The starting design was a 121-residue nanobody lying across the strands and adjoining loops of its target, a PilZ domain-containing protein from Mesorhizobium. All structures and effects on binding described here were computed, not measured, and are best read as plausible estimates.

Target sequence: MATFPHVERRLHSREFVLKEATIVTGDASIRCSIRNQHEHGAELRVGSQVELPDRFTLIVPDDDAVYRAVVRWRRNERVGVQVFSNSMKG

Starting nanobody: QVQLQESGGGLVQPGGSLRLSCAASGFAVIDHLMYWVRQAPEKGLEWVSTIVRRSGPTYYKESVKGRFTVSRDNAKNTLYLQMNSLKPEDAAQYYCATDKDEGSLGKFDYRGQGTQVTVSS

Predicted structure:
Amino acid sequence: MATFPHVERRLHSREFVLKEATIVTGDASIRCSIRNQHEHGAELRVGSQVELPDRFTLIVPDDDAVYRAVVRWRRNERVGVQVFSNSMKG
Amino acid sequence: QVQLQESGGGLVQPGGSLRLSCAASGFAVIDHLMYWVRQAPEKGLEWVSTIVRRSGPTYYKESVKGRFTVSRDNAKNTLYLQMNSLKPEDAAQYYCATDKDEGSLGKFDYRGQGTQVTVSS
Repeated sequence: MATFPHVERRLHSREFVLKEATIVTGDASIRCSIRNQHEHGAELRVGSQVELPDRFTLIVPDDDAVYRAVVRWRRNERVGVQVFSNSMKG
Repeated sequence: QVQLQESGGGLVQPGGSLRLSCAASGFAVIDHLMYWVRQAPEKGLEWVSTIVRRSGPTYYKESVKGRFTVSRDNAKNTLYLQMNSLKPEDAAQYYCATDKDEGSLGKFDYRGQGTQVTVSS
């Protein structure tokens, strides 16, 4: 029986480990998950019907931090954001 | 003109309490997301607390939960941070802040000059 070649499309098994976060916009707090995170941005998972402003605050308990986030793209429940420092800038 | 002015800092013993105030002008604090942040020597700015506009949910960094309470007095247009059971680790310059204008990338907010909290040991 021939073995099938390994498929390289999956880069990280850790893509399924989601970190919990809260989006704070004006009057609303919206729970979400962080799917990917790096020094300049993150990909969030948010309910597909949830409306988001272009900019919001992101509270991340596991980081003991708050970030300023700017939406860069959205595809259904996946939201790409640019993330700034976990402290306020003047 | 948007201005924020912190006060109420000082020297306390471990376990003591302080109440910080942040007087705002040029905008109404109830209408904006307000923050407390702090900076200790040789450290970056550290988020402490957030209060959401109007509805008022509050959020805290883990190490201050149960000890610190953020609140506001809309009639005085003032934000407060009640700090109880103070620890040496809490010593820092404290600032209130807002992202009132949802300003340009990398420049979100206004903050005051800060107020110093020192915890003697």

Residues are numbered sequentially along each chain, without an antibody numbering scheme. In the binder's framework, Trp47 rested on target Ile59, Ala65 and Val66, while Lys61 and Glu62 engaged target Asp64 through a salt bridge and a backbone hydrogen bond, respectively. Binder Val37 and Leu45 met target Met88 and Ser87. From the complementarity-determining regions (CDRs), Leu33 and Val52 covered target Val24, Arg53 paired with target Asp27, and Tyr59 lay against target Ile59. In CDR3, Asp99 paired with target Arg68, and Leu105 touched target Val70 and Phe84. Each design was compared with the incumbent, the best design up to that point.

## Design 1: D109R

Replacing Asp109 of the binder's CDR3 with arginine gave a predicted loss. The aspartate had no persistent contact with the target, and the variant could not be placed reliably, so the contacts did not explain the result. The charge reversal may have acted indirectly, through the conformation of the loop.

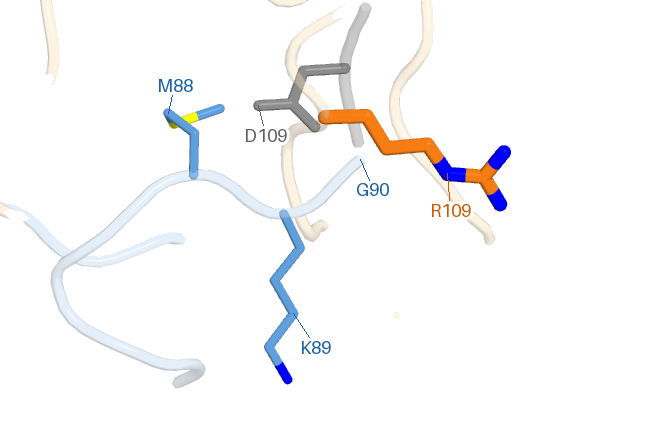
D109R overlaid on the earlier pose, with the old side chain in gray, the new one in orange, and target Met88, Lys89 and Gly90 in blue. Here and below, any dashes link polar atoms that lie close in one sampled model; the text goes by what most predictions agree on, which may be fewer bonds.

## Design 2: Y35F

Phenylalanine in place of Tyr35 in CDR1 left the score essentially unchanged and was not kept. The tyrosine had grazed target Thr57, whereas the phenylalanine rested against target Val66. Since the replacement removed only the hydroxyl group, that group appeared dispensable beside these target strands.

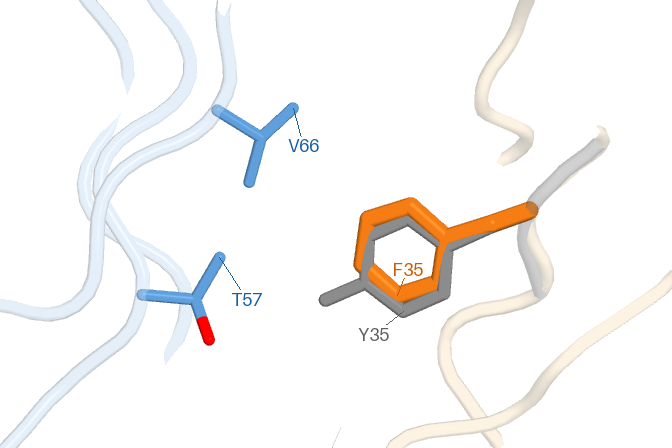
Y35F with target Thr57 and Val66, the old binder superimposed on the new pose.

## Design 3: F108D

The replacement of CDR3 Phe108 by aspartate was computed to be highly unfavorable. The ring had made only glancing contact with target Met88, too little to account for so large an effect, and the variant had no dependable pose. One possibility was that the phenylalanine supported the binder's own loop, a role for which a small, charged side chain is poorly suited.

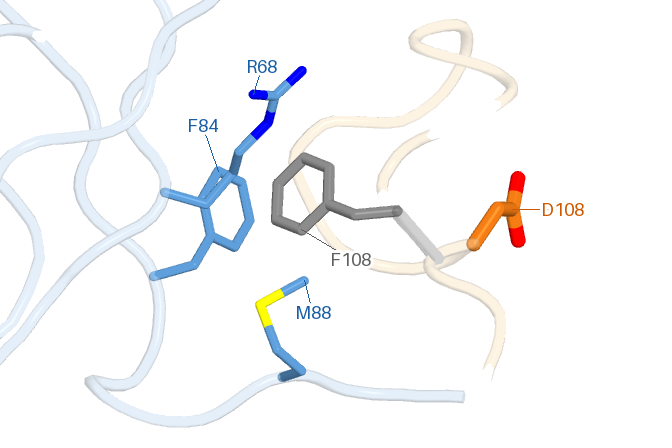
F108D overlaid on the earlier pose, with target Arg68, Phe84 and Met88.

## Design 4: R54Y

With tyrosine replacing Arg54 in CDR2, the design was expected to be a weaker binder. The arginine had only brushed target Asp27, and the variant's position on the target was uncertain. Opposite charges attract without close packing, so the arginine may have helped near this acidic loop residue in a way that neutral tyrosine could not.

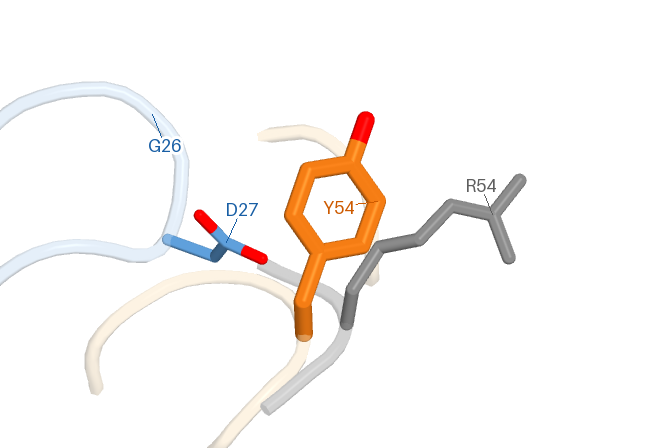
R54Y shown with target Gly26 and Asp27.

## Design 5: Y59D

Exchanging Tyr59 of CDR2 for aspartate was inferior by the score. The tyrosine had hydrogen-bonded to target Ser29 and lain against target Ile59; no reliable arrangement emerged for the aspartate. A short carboxylate was probably a poor substitute for an aromatic ring over the nonpolar isoleucine.

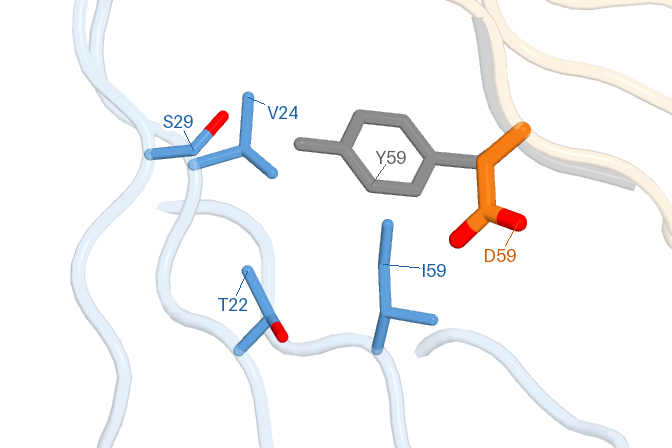
Y59D overlaid on the earlier pose, with target Thr22, Val24, Ser29 and Ile59.

## Design 6: F108A

Cutting binder Phe108 back to alanine produced a large predicted loss. Again the complex could not be modelled with confidence, and the ring's faint contact with target Met88 offered little explanation. Because alanine carries no charge, the two replacements at this position together pointed to removal of the large hydrophobic ring as the likely cause.

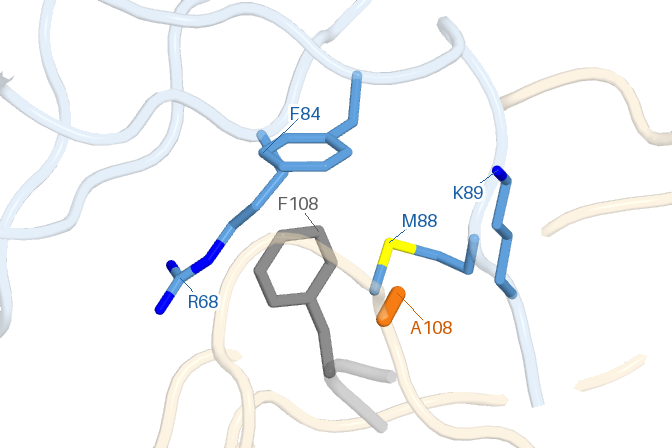
F108A overlaid on the earlier pose, with target Arg68, Phe84, Met88 and Lys89.

## Design 7: R53Y

Tyrosine in place of CDR2 Arg53 scored about level with the incumbent and was not adopted. It still lay against target Gly26 and Asp27 but could not form the salt bridge to Asp27. Elsewhere, binder Val52 lost contact with that aspartate, while binder Asp101 and Ser104 gained backbone hydrogen bonds to target Arg68. Either the salt bridge contributed little or the new bonds offset its loss.

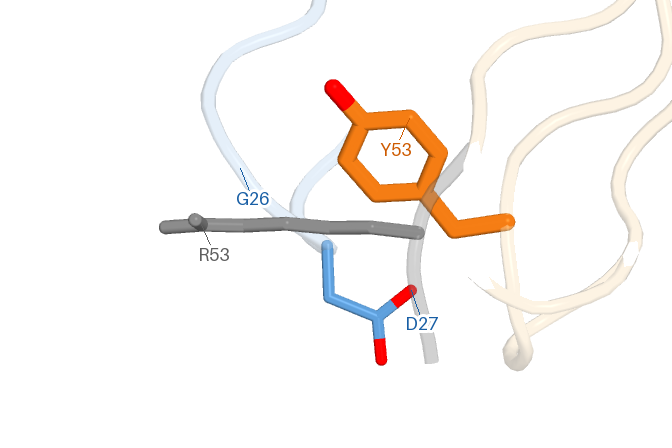
R53Y shown with target Gly26 and Asp27.

## Design 8: Y35E

Introducing glutamate at binder Tyr35 was computed to be unfavorable. The tyrosine had lightly touched target Thr57, and the variant's pose was too uncertain to assign contacts. Given that phenylalanine had been tolerated, the cost presumably came from losing the ring, introducing a charge, or both.

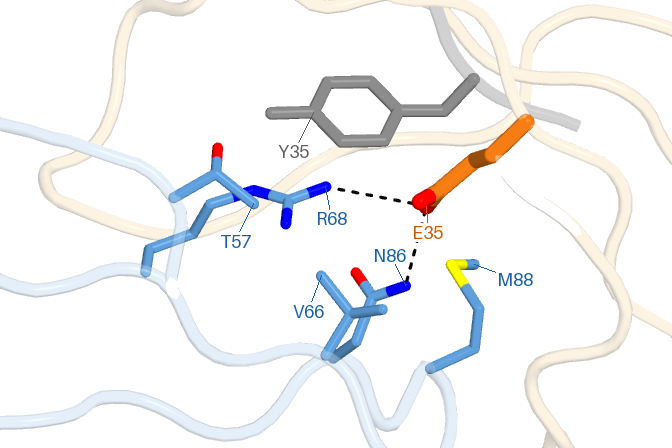
Y35E shown with target Thr57, Val66, Arg68, Asn86 and Met88.

## Design 9: L33Y

Enlarging Leu33 of CDR1 to tyrosine brought a predicted loss, and the starting design remained the incumbent. Leucine had made a nonpolar contact with target Val24, whereas the tyrosine variant found no well-defined placement. The longer, more rigid side chain may have fitted poorly against this strand.

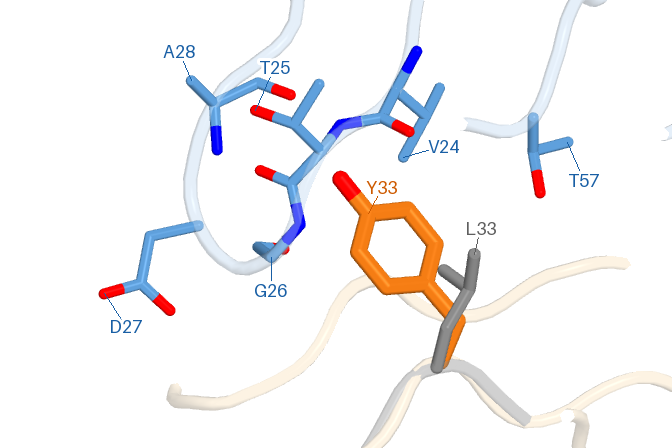
L33Y overlaid on the earlier pose, with target Val24 through Ala28 and Thr57.

## Design 10: K107P

Proline in place of CDR3 Lys107 was superior by the score, and this design became the incumbent. The lysine had held no steady partner. Proline nestled against target Val66, Arg68, Ser85 and Asn86 and made a backbone hydrogen bond to Asn86, although binder Val37 lost its contact with target Met88.

The compact ring probably suited the place where a target strand met the C-terminal loop. Proline also restricts the backbone and may have steadied CDR3, and removing a positive charge near target Arg68 could have helped as well.

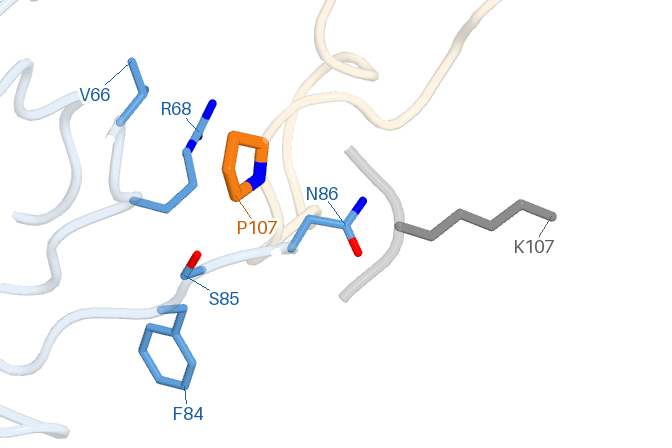
K107P with target Val66, Arg68, Phe84, Ser85 and Asn86, the old binder superimposed on the new pose.

## Design 11: R53H

On the new incumbent, replacing binder Arg53 with histidine was computed to be roughly neutral and was not carried forward. Histidine gave up the salt bridge to target Asp27, but stayed against Gly26 and Asp27 and hydrogen-bonded to their backbone. As with tyrosine, covering this target loop seemed sufficient without a charge pair.

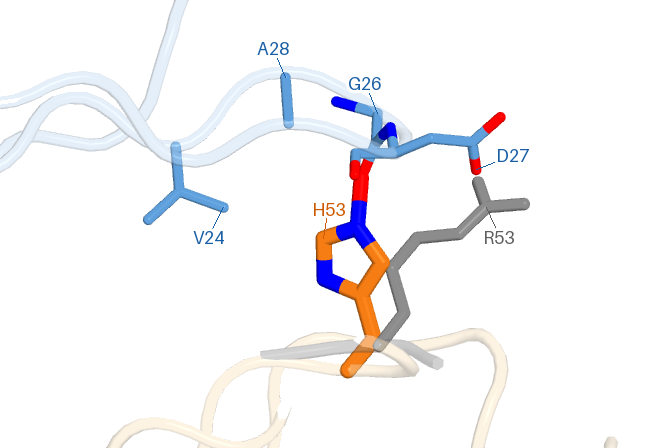
R53H shown with target Val24, Gly26, Asp27 and Ala28.

## Design 12: Y59T

Threonine at binder Tyr59 was expected to weaken binding. In the incumbent, the tyrosine lay against target Thr22 and Ile59; threonine only skimmed Ile59 and Pro61. Binder Arg53 gained a hydrogen bond to the backbone of target Gly26, and binder Pro57 met target Ser29, but these additions apparently did not make up for the surface that the ring had covered.

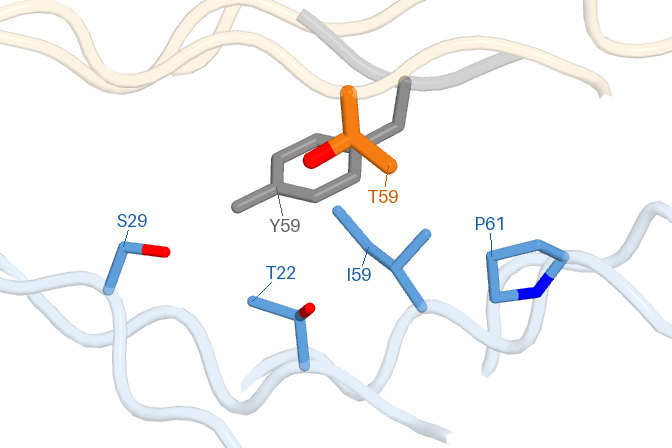
Y59T shown with target Thr22, Ser29, Ile59 and Pro61.

## Design 13: D99E

Lengthening CDR3 Asp99 to glutamate made no appreciable difference to the score, so aspartate stayed. Glutamate preserved the salt bridge with target Arg68 and added a hydrogen bond to target Thr57. Such a bond often replaces one made to water, which may explain why it brought no net benefit.

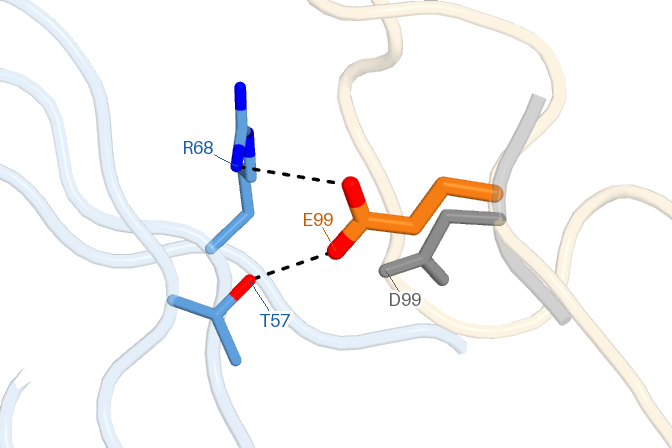
D99E shown with target Thr57 and Arg68.

## Design 14: Y59Q

The design with glutamine replacing binder Tyr59 was inferior by the score. Glutamine kept contact with target Ile59 but not Thr22. Binder Arg53 gained a hydrogen bond to the backbone of target Gly26, while binder Leu105 parted from target Phe84. With acidic, small and flexible polar replacements all falling short, the broad aromatic face seemed to be what this site favored.

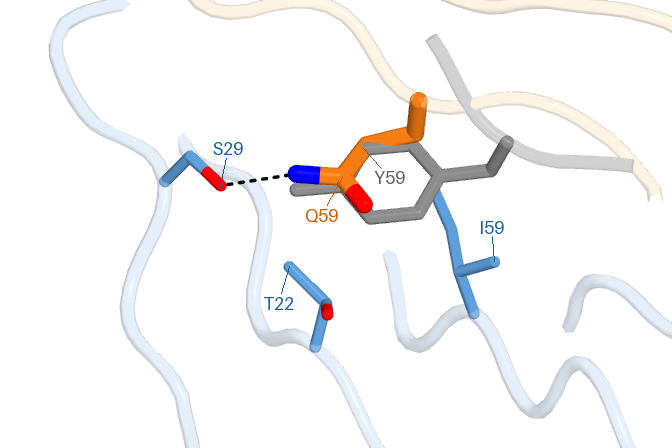
Y59Q shown with target Thr22, Ser29 and Ile59.

## Design 15: Y35K

A large predicted loss followed the replacement of binder Tyr35 by lysine. In the incumbent the ring rested on target Val66, and the lysine variant could not be positioned with any certainty. Both charges had now fared poorly where phenylalanine was accepted, suggesting a preference for an uncharged ring beside the nonpolar valine.

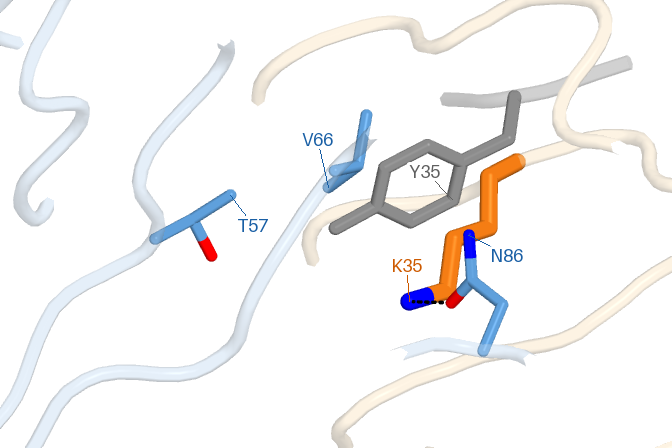
Y35K shown with target Thr57, Val66 and Asn86.

## Design 16: T50F

Phenylalanine in place of CDR2 Thr50 was far inferior by the score. Threonine had sat against target Ile59, and the variant yielded no trustworthy pose. Binder Trp47 and Tyr59 already contacted the same isoleucine, so another ring probably overcrowded the patch despite its hydrophobic character.

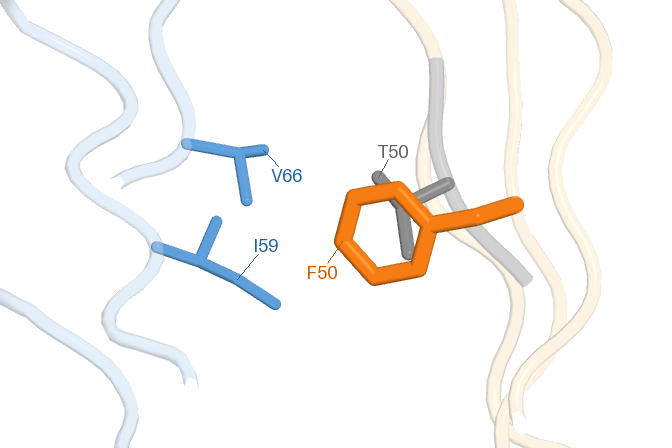
T50F shown with target Ile59 and Val66.

## Design 17: G106R

Replacing Gly106 of CDR3 with arginine gave a predicted gain, and the replacement was retained. Glycine had scarcely reached target Arg68. Arginine hydrogen-bonded to the backbone of target Ser85 and lay along Asn86; binder Pro107 also gained contact with target Tyr67, while binder Leu105 lost contact with target Phe84. The benefit plausibly came from a long polar residue engaging the target's C-terminal loop, as no salt bridge was involved.

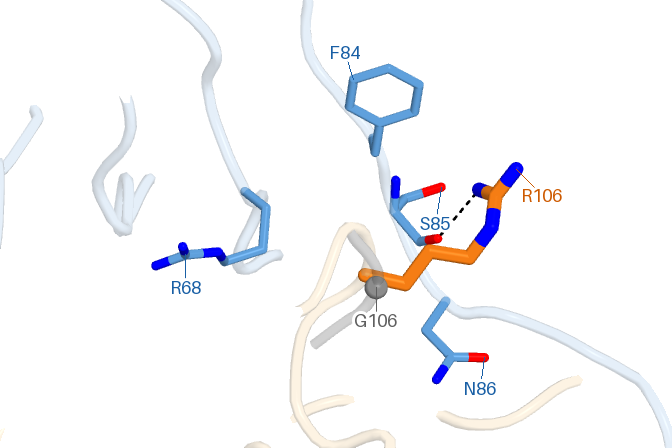
G106R shown with target Arg68, Phe84, Ser85 and Asn86.

## The resulting design

The best design of the series combined K107P and G106R. It was far superior to the start by the score, and its interface was predicted with moderate confidence.

Final nanobody: QVQLQESGGGLVQPGGSLRLSCAASGFAVIDHLMYWVRQAPEKGLEWVSTIVRRSGPTYYKESVKGRFTVSRDNAKNTLYLQMNSLKPEDAAQYYCATDKDEGSLRPFDYRGQGTQVTVSS

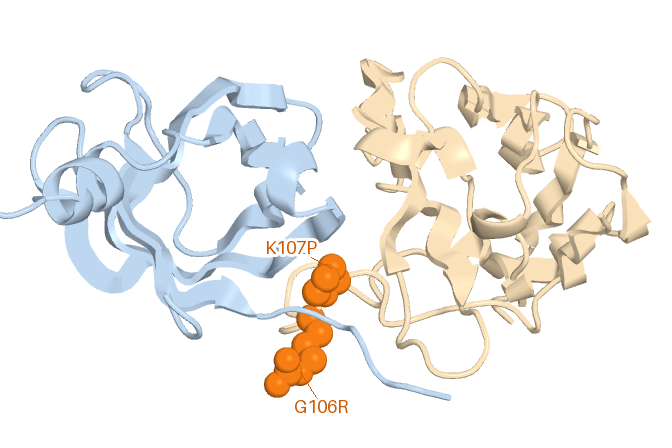
The whole final complex, with the target in pale blue, the binder in pale orange, and the side chains introduced by G106R and K107P as orange spheres.

## What the target favored

The predictions favored a binder that covered the nonpolar strand residues Val24, Ile59 and Val66 of the target with side chains of suitable size. On the binder, that meant leucine at 33, tyrosine or phenylalanine at 35, compact threonine at 50 and tyrosine at 59. Binder Trp47 shared this surface and Lys61 paired with target Asp64, though neither was varied.

The predicted gains came from CDR3, where proline at 107 and arginine at 106 engaged the target loop around Ser85 and Asn86; the arginine was tested only alongside the proline. Either acidic residue at binder position 99 served opposite target Arg68, and position 53 accepted arginine, tyrosine or histidine.

The predictions argued against charge at binder position 35, bulky rings at 33 or 50, and nonaromatic polar residues at 59. They also favored keeping binder Arg54, Asp109 and especially Phe108, where sparse contact with the target did not mean that a residue could be freely replaced.